Target, an HD/PDEase domain-containing protein from Planctomycetia: MALDQQVAADSRLHAADQTRPDQRWQYFLSLLLPLEKVVQDRDSHPEGDVLYHSLQVFELARERCPWDEDLLLAALLHDVGKGIDPRDHVNTGLAVLRGRVSERVLWLIENHGLAQRVLDGTAGARARRRLGTADDAEALDLLAACDREGRLPGRKVCSPEDALRFLQDLKSENSD

Starting design, a 77-residue minibinder: MSFNERFDKSSDEMRAFFKEPVMTFVELLKEIDNPSIQSLEIAIERLEKIRKVEDSEEIREALEFAEKKLEEKKKEQ

The site centers on a helical stretch of the target from Q26 to K37, where Y27, L29, L33 and P34 offer nonpolar surface and E36 and K37 offer charges. It extends to patches around target I84 and E161. The binder lays helix 2 along that stretch, with further contacts from helices 1 and 3 and the loop before helix 3.

All structures and binding effects here are predicted by computer, and none is measured. Each candidate is made from, and compared with, the working design, meaning the best design so far.

Is it true that R6Q/E45N would leave binding to the target unaffected?

Prediction: No, binding would drop sharply. In the starting design, binder R6 on helix 1 forms a salt bridge with target E161, and binder E45 on helix 3 forms one with target K37. With neutral amides at both positions, the binder cannot be placed reliably. Lost charge pairing is a plausible cause, though the two mutations cannot be judged separately.

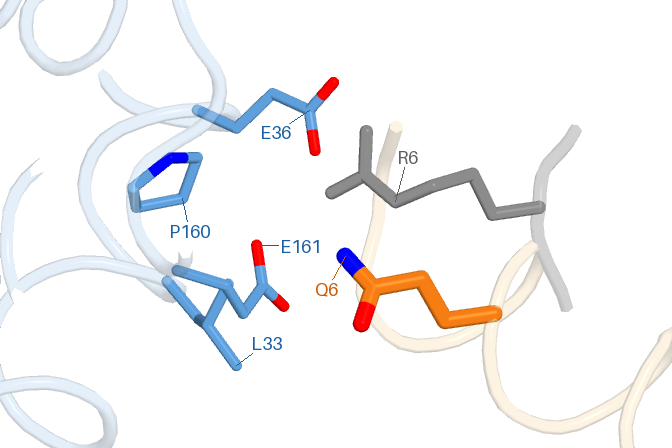
R6Q, with the old side chain in gray, the new one in orange, and target L33, E36, P160 and E161 in blue. These views use one predicted model apiece and draw its polar contacts as dashes; the text goes by what most predictions agree on, which may be fewer bonds.

Does T24S cost us anything in binding to the target?

Prediction: Yes, binding weakens. Binder T24 on helix 2 hydrogen-bonds to target Q26 and rests against Y27 and S30. Serine only grazes S30, and binder L28 also loses its contact with target Y27. Threonine's extra methyl group probably fills space and helps orient the hydroxyl.

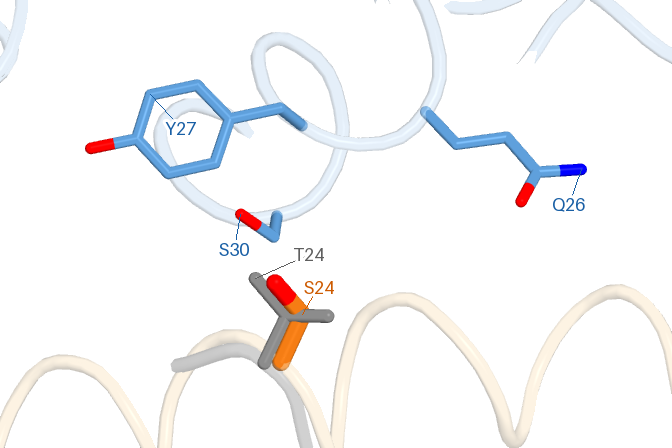
T24S beside target Q26, Y27 and S30.

If the working design acquired R6I/E20Q, which way would binding move?

Prediction: Downward, most likely, and a long way. Isoleucine cannot reproduce the salt bridge from binder R6 to target E161. Binder E20 on helix 2 originally meets target Q26 through packing and a backbone hydrogen bond. The candidate has no dependable bound arrangement, so its new contacts are unknown, but losing R6 is common to both this candidate and R6Q/E45N.

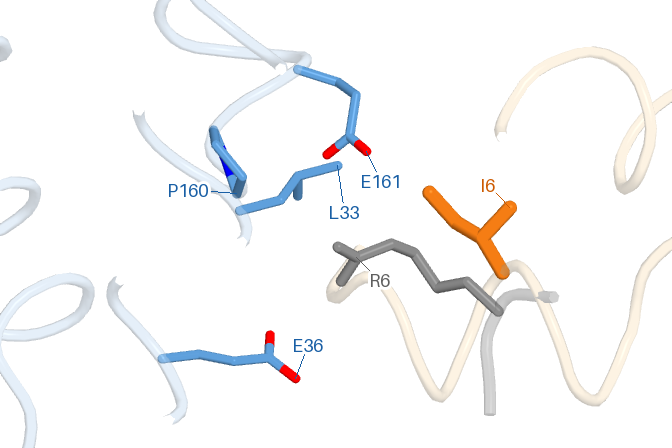
R6I laid onto the earlier design's pose, with target L33, E36, P160 and E161.

Is F3A/E20I an upgrade?

Prediction: No, a large downgrade. Binder F3 on helix 1 lies against target L33 and makes a backbone hydrogen bond to E36. In the candidate the binder shifts, leaving A3 just brushing target D49 and Y52, and I20 hardly reaching target Q26. Binder R6 and F7 find target Y52 and P160, respectively, but R6 loses its bridge to target E161 and binder P21 leaves target L33. The new contacts apparently cannot replace the old.

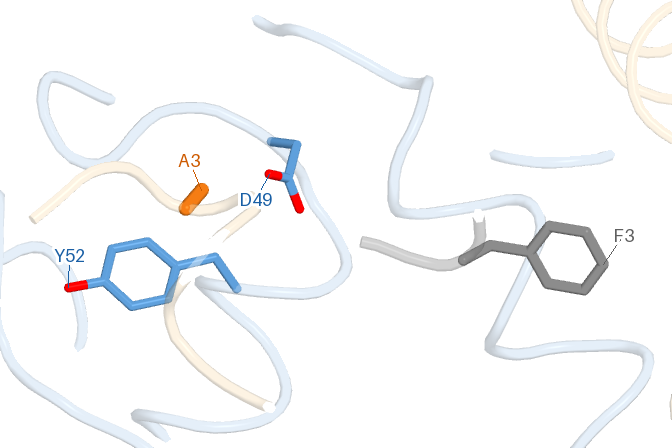
F3A, with the old binder laid onto the new pose, near target D49 and Y52.

Where does the P35A candidate stand relative to the working design?

Prediction: Far behind it. Binder P35, in the loop before helix 3, makes only glancing contact with target I84, yet alanine leaves the binding position uncertain. So faint a contact does not explain the loss. Proline's ring restricts the backbone and may hold neighboring binder S36 in place for its hydrogen bonds to the target I84 backbone.

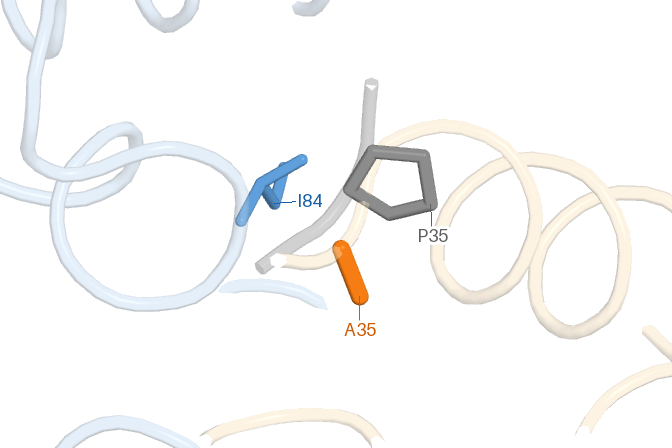
P35A laid onto the earlier design's pose, beside target I84.

Is it true that P35L would leave binding unaffected?

Prediction: No, binding would fall steeply. Leucine could offer target I84 more nonpolar surface than proline does, but no convincing complex emerges. Since a small and a large replacement fare alike, loop shape seems to matter more here than side-chain size.

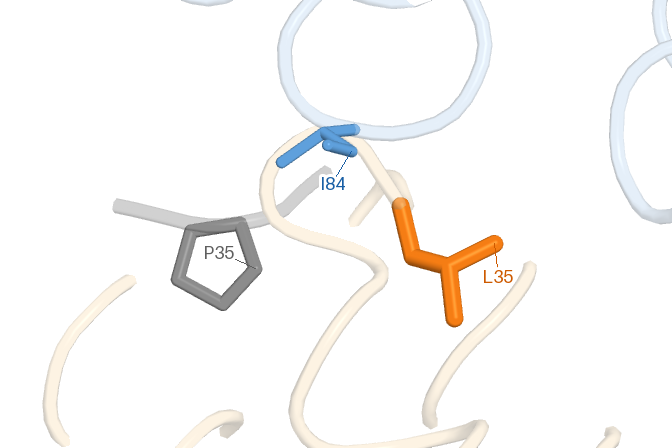
P35L overlaid on the earlier design's pose, beside target I84.

Does E20A/P35S cost us anything in binding?

Prediction: Yes, a great deal. Alanine trims away most of the binder side chain that lies against target Q26, while serine makes the loop near target I84 more flexible. Again there is no reliable placement. Given the single mutations at binder P35, losing proline could be enough, and the effect of E20A stays unknown.

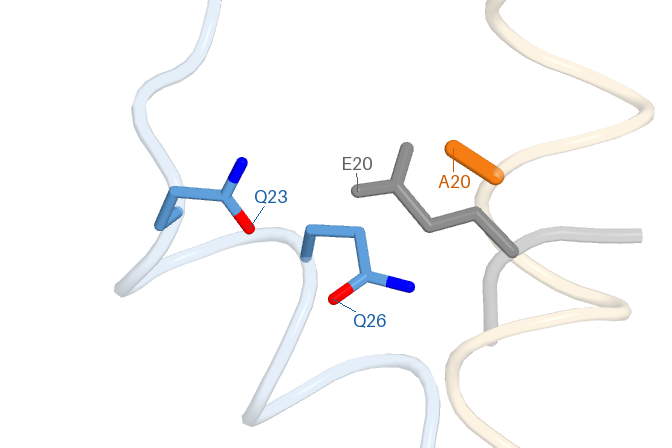
E20A laid onto the earlier design's pose, with target Q23 and Q26.

Suppose the working design acquires P21V. Which direction would binding move?

Prediction: Upward, most likely. Binder P21 on helix 2 touches target Q26, L29, S30 and L33, of which valine keeps L29 and S30. The gains lie elsewhere: binder F17 meets target Q26, binder F18 meets target L33 as binder F3 leaves it, and binder R6 adds a salt bridge to target E36. Valine restores the backbone NH that proline lacks, which may let the helix settle better against the site. P21V joins the working design.

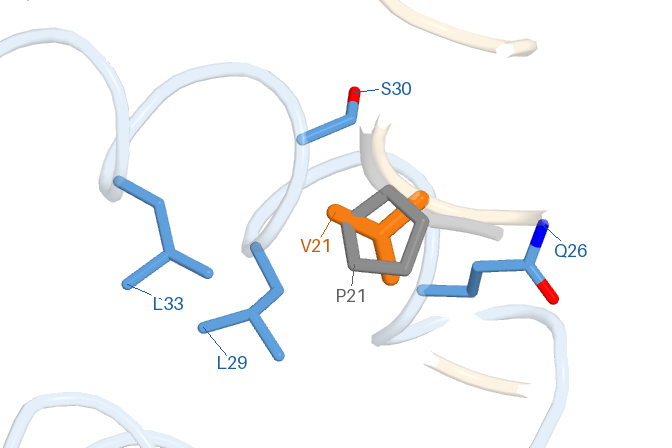
P21V among target Q26, L29, S30 and L33.

Is F3Y/S11H an upgrade?

Prediction: No, a severe downgrade. Binder F3 makes a backbone hydrogen bond to target E36, whereas Y3 only skims target L33 and E36. Binder loop position 11 has no lasting target contact before or after. The bridge from binder R6 to target E36 disappears, as does the packing of binder F18 against target L33. Either mutation might disturb how helices 1 and 2 sit.

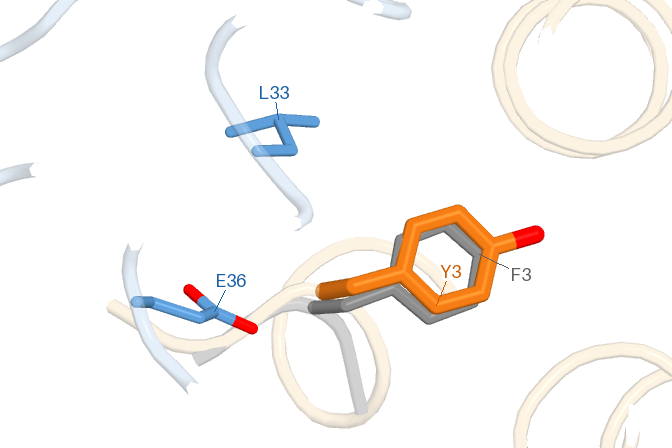
F3Y near target L33 and E36.

Where does the Q38R candidate stand against the working design?

Prediction: Level with it. Binder Q38 on helix 3 hydrogen-bonds to the backbone of target K37 and touches target V38. Arginine keeps the bond and gives up the packing, while binder R6 gains contact with target P160 and binder R46 with target E36. These changes seem to balance, and Q38 stays.

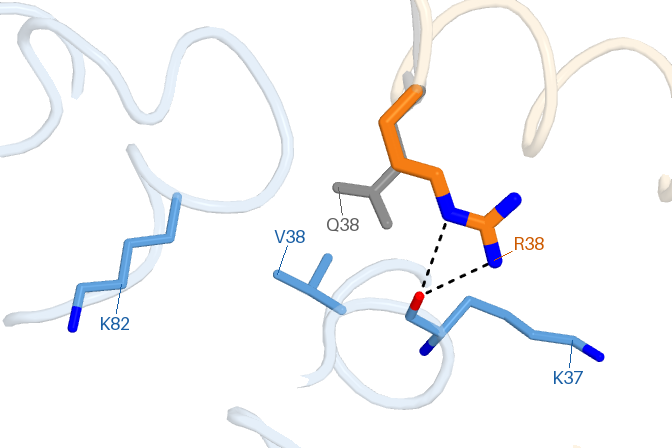
Q38R with target K37, V38 and K82.

Is it true that F25W would leave binding unaffected?

Prediction: Yes, essentially unaffected. Binder F25 on helix 2 sits against target P34. Tryptophan keeps that contact and also reaches target S30. There appears to be room for a larger aromatic ring but little reward for it, so F25 is retained.

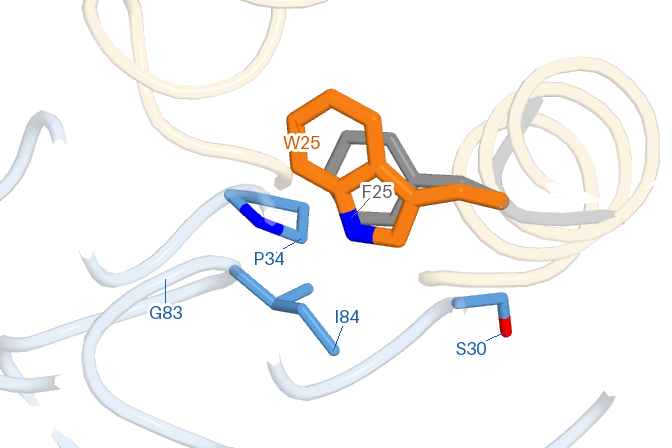
F25W with target S30, P34, G83 and I84.

Does K9R/M14A cost us anything in binding?

Prediction: No cost; binding holds. Binder position 9 on helix 1 makes no persistent target contact as lysine or arginine. Binder M14 on helix 2 merely brushes target T19, and alanine loses that touch. Both positions look peripheral, and neither mutation is kept.

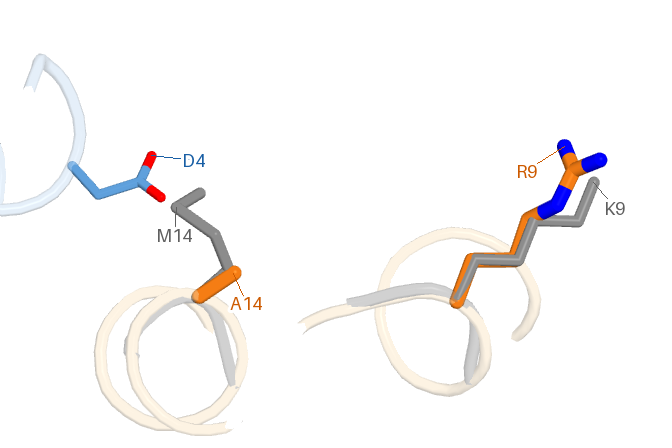
K9R/M14A, with the old binder laid onto the new pose and target D4 shown.

If the working design took on E20R/I42V, which way would binding move?

Prediction: Probably nowhere; it stays flat. In the working design, binder E20 forms a salt bridge with target R20. Arginine trades this for a hydrogen bond and packing with target Q26, which binder V21 now also touches. On helix 3, valine preserves the contacts of binder I42 with target P34 and K37. The new contacts may offset the lost bridge, and the working design is unchanged.

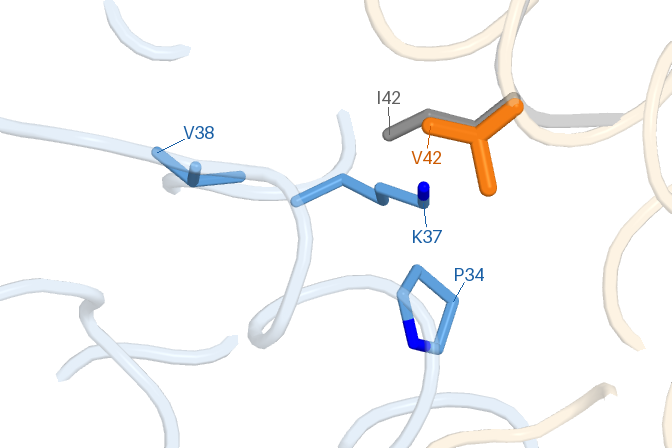
I42V against target P34, K37 and V38.

Is L28M an upgrade?

Prediction: No, more of a sidegrade. Binder L28 on helix 2 contacts target Y27 and V96. Flexible methionine keeps V96 but swaps Y27 for target I84, apparently an even nonpolar exchange. Binder K73 also comes near the like-charged target R87. The mutation is not carried forward.

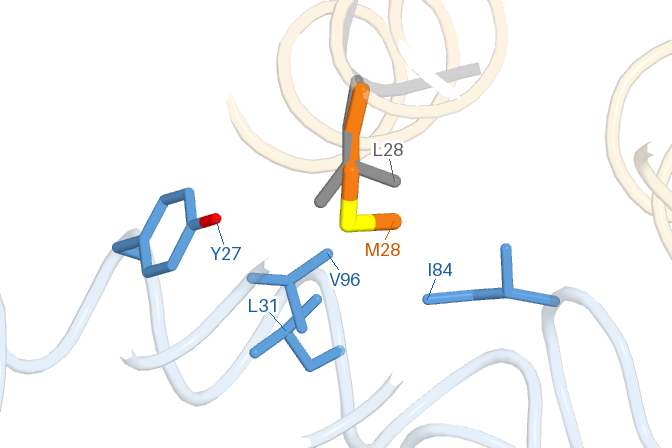
L28M among target Y27, L31, I84 and V96.

Where does the F17Y/L28I candidate stand relative to the working design?

Prediction: Ahead of it. On helix 2, binder F17 lies against target R20, P21, Q26 and L29, and tyrosine keeps all but R20. Binder I28 retains target Y27 and exchanges V96 for L31. Binder L29 gains contact with target I84 and binder R6 with target P160, although binder K73 approaches the positive target R87. A better nonpolar fit may account for the gain, but neither mutation can be credited alone. Both join the working design.

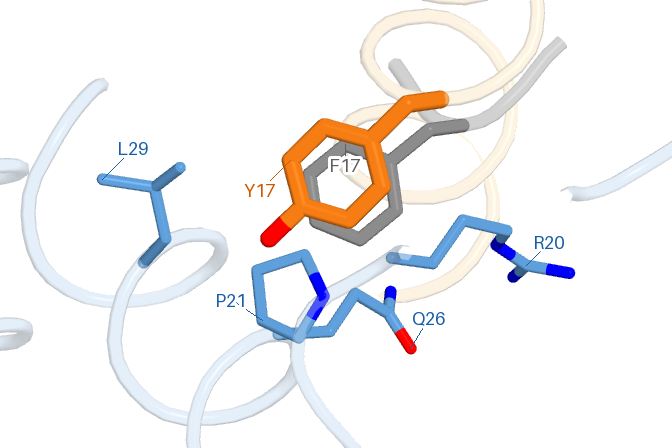
F17Y with target R20, P21, Q26 and L29.

Is it true that Y17F/F25H would leave binding unaffected?

Prediction: No, binding would drop. Returning binder position 17 to phenylalanine keeps target Q26 and L29 but exchanges target P21 for target W25. Binder H25 still touches target P34, as F25 does. The smaller, more polar histidine may cover that proline less well, or the tyrosine hydroxyl may matter; the contacts do not settle it. Neither mutation is kept.

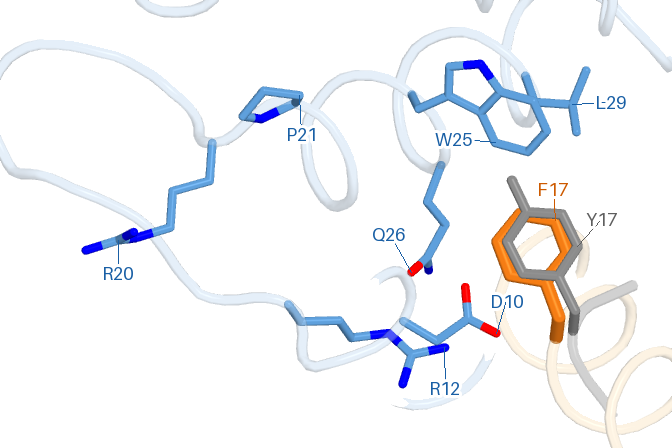
Y17F with target D10, R12, R20, P21, W25, Q26 and L29.

Does E20N cost us anything in binding?

Prediction: No cost; binding holds about steady. Asparagine gives up the salt bridge from binder E20 to target R20 and only grazes target Q26. Binder K73 also moves away from target R87. Either the bridge contributes little or reduced repulsion makes up for its loss. E20 stays.

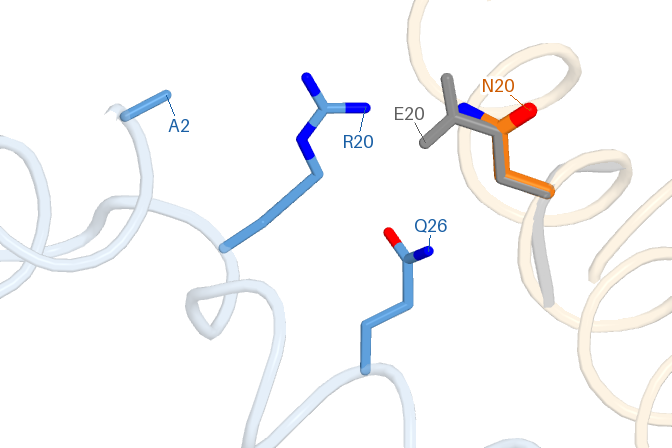
E20N with target A2, R20 and Q26.

Suppose the working design acquires L29V/S36R. Which direction would binding move?

Prediction: Steeply downward, most likely. Shortening binder L29 on helix 2 to valine removes its contact with target I84. In the binder loop, R36 keeps serine's backbone-to-backbone bond with target I84 and its packing against P86. It loses serine's other hydrogen bond to I84, reaching target V38 and the K82 backbone instead. Binder R6 loses packing with target L33 and E161, and binder Q38 loses its bond to target K37. A looser hold around I84 may unsettle the wider interface, though either mutation could be responsible. Neither is kept.

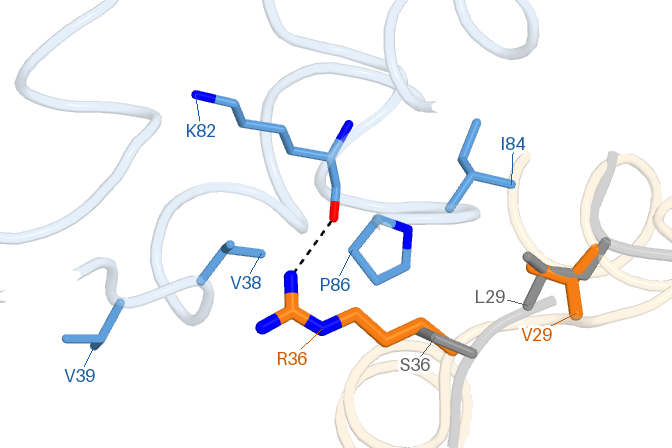
L29V/S36R with target V38, V39, K82, I84 and P86.

The best design overall carries F17Y/P21V/L28I and is predicted to bind far better than the starting design, with a confidently modelled interface.

Final design: MSFNERFDKSSDEMRAYFKEVVMTFVEILKEIDNPSIQSLEIAIERLEKIRKVEDSEEIREALEFAEKKLEEKKKEQ

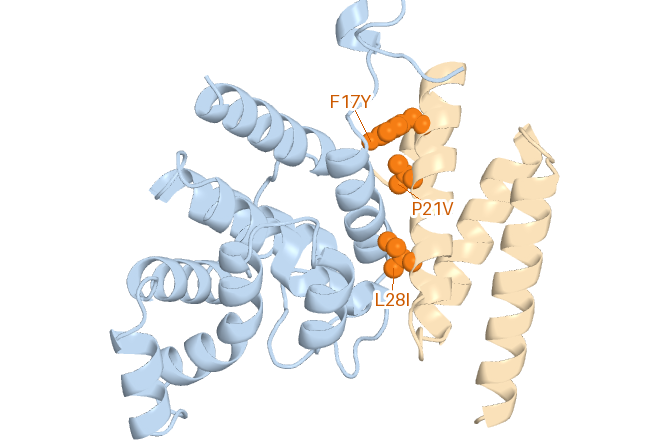
The whole final complex, with the target in pale blue, the binder in pale orange and the side chains changed by F17Y/P21V/L28I as orange spheres.

For this target, the predictions favor a mostly nonpolar face on binder helix 2. Valine is preferred to proline at binder position 21, against target L29 and S30, and threonine to serine at 24, against target Q26, Y27 and S30. Binder Y17 and I28 are favored as a pair, placing an aromatic ring by target P21, Q26 and L29 and a branched side chain by target Y27 and L31. Binder F18 covers target L33, and either phenylalanine or tryptophan at binder position 25 suits target P34.

Around that face, the favored models pair binder R6 with target E36 and E161, binder E45 with target K37, and binder R46 with target E36. They hold target I84 with nonpolar binder L29 and I32 and the small, hydrogen-bonding S36, next to P35. Binder positions 9, 14, 20, 38 and 42 tolerate certain substitutions without predicted gain.

The clearest changes to avoid are replacing binder P35 and trimming T24 to serine. The predictions also disfavor losing F3 or R6, and the pairs R6Q/E45N, Y17F/F25H and L29V/S36R, though these warnings all rest on mutations made together.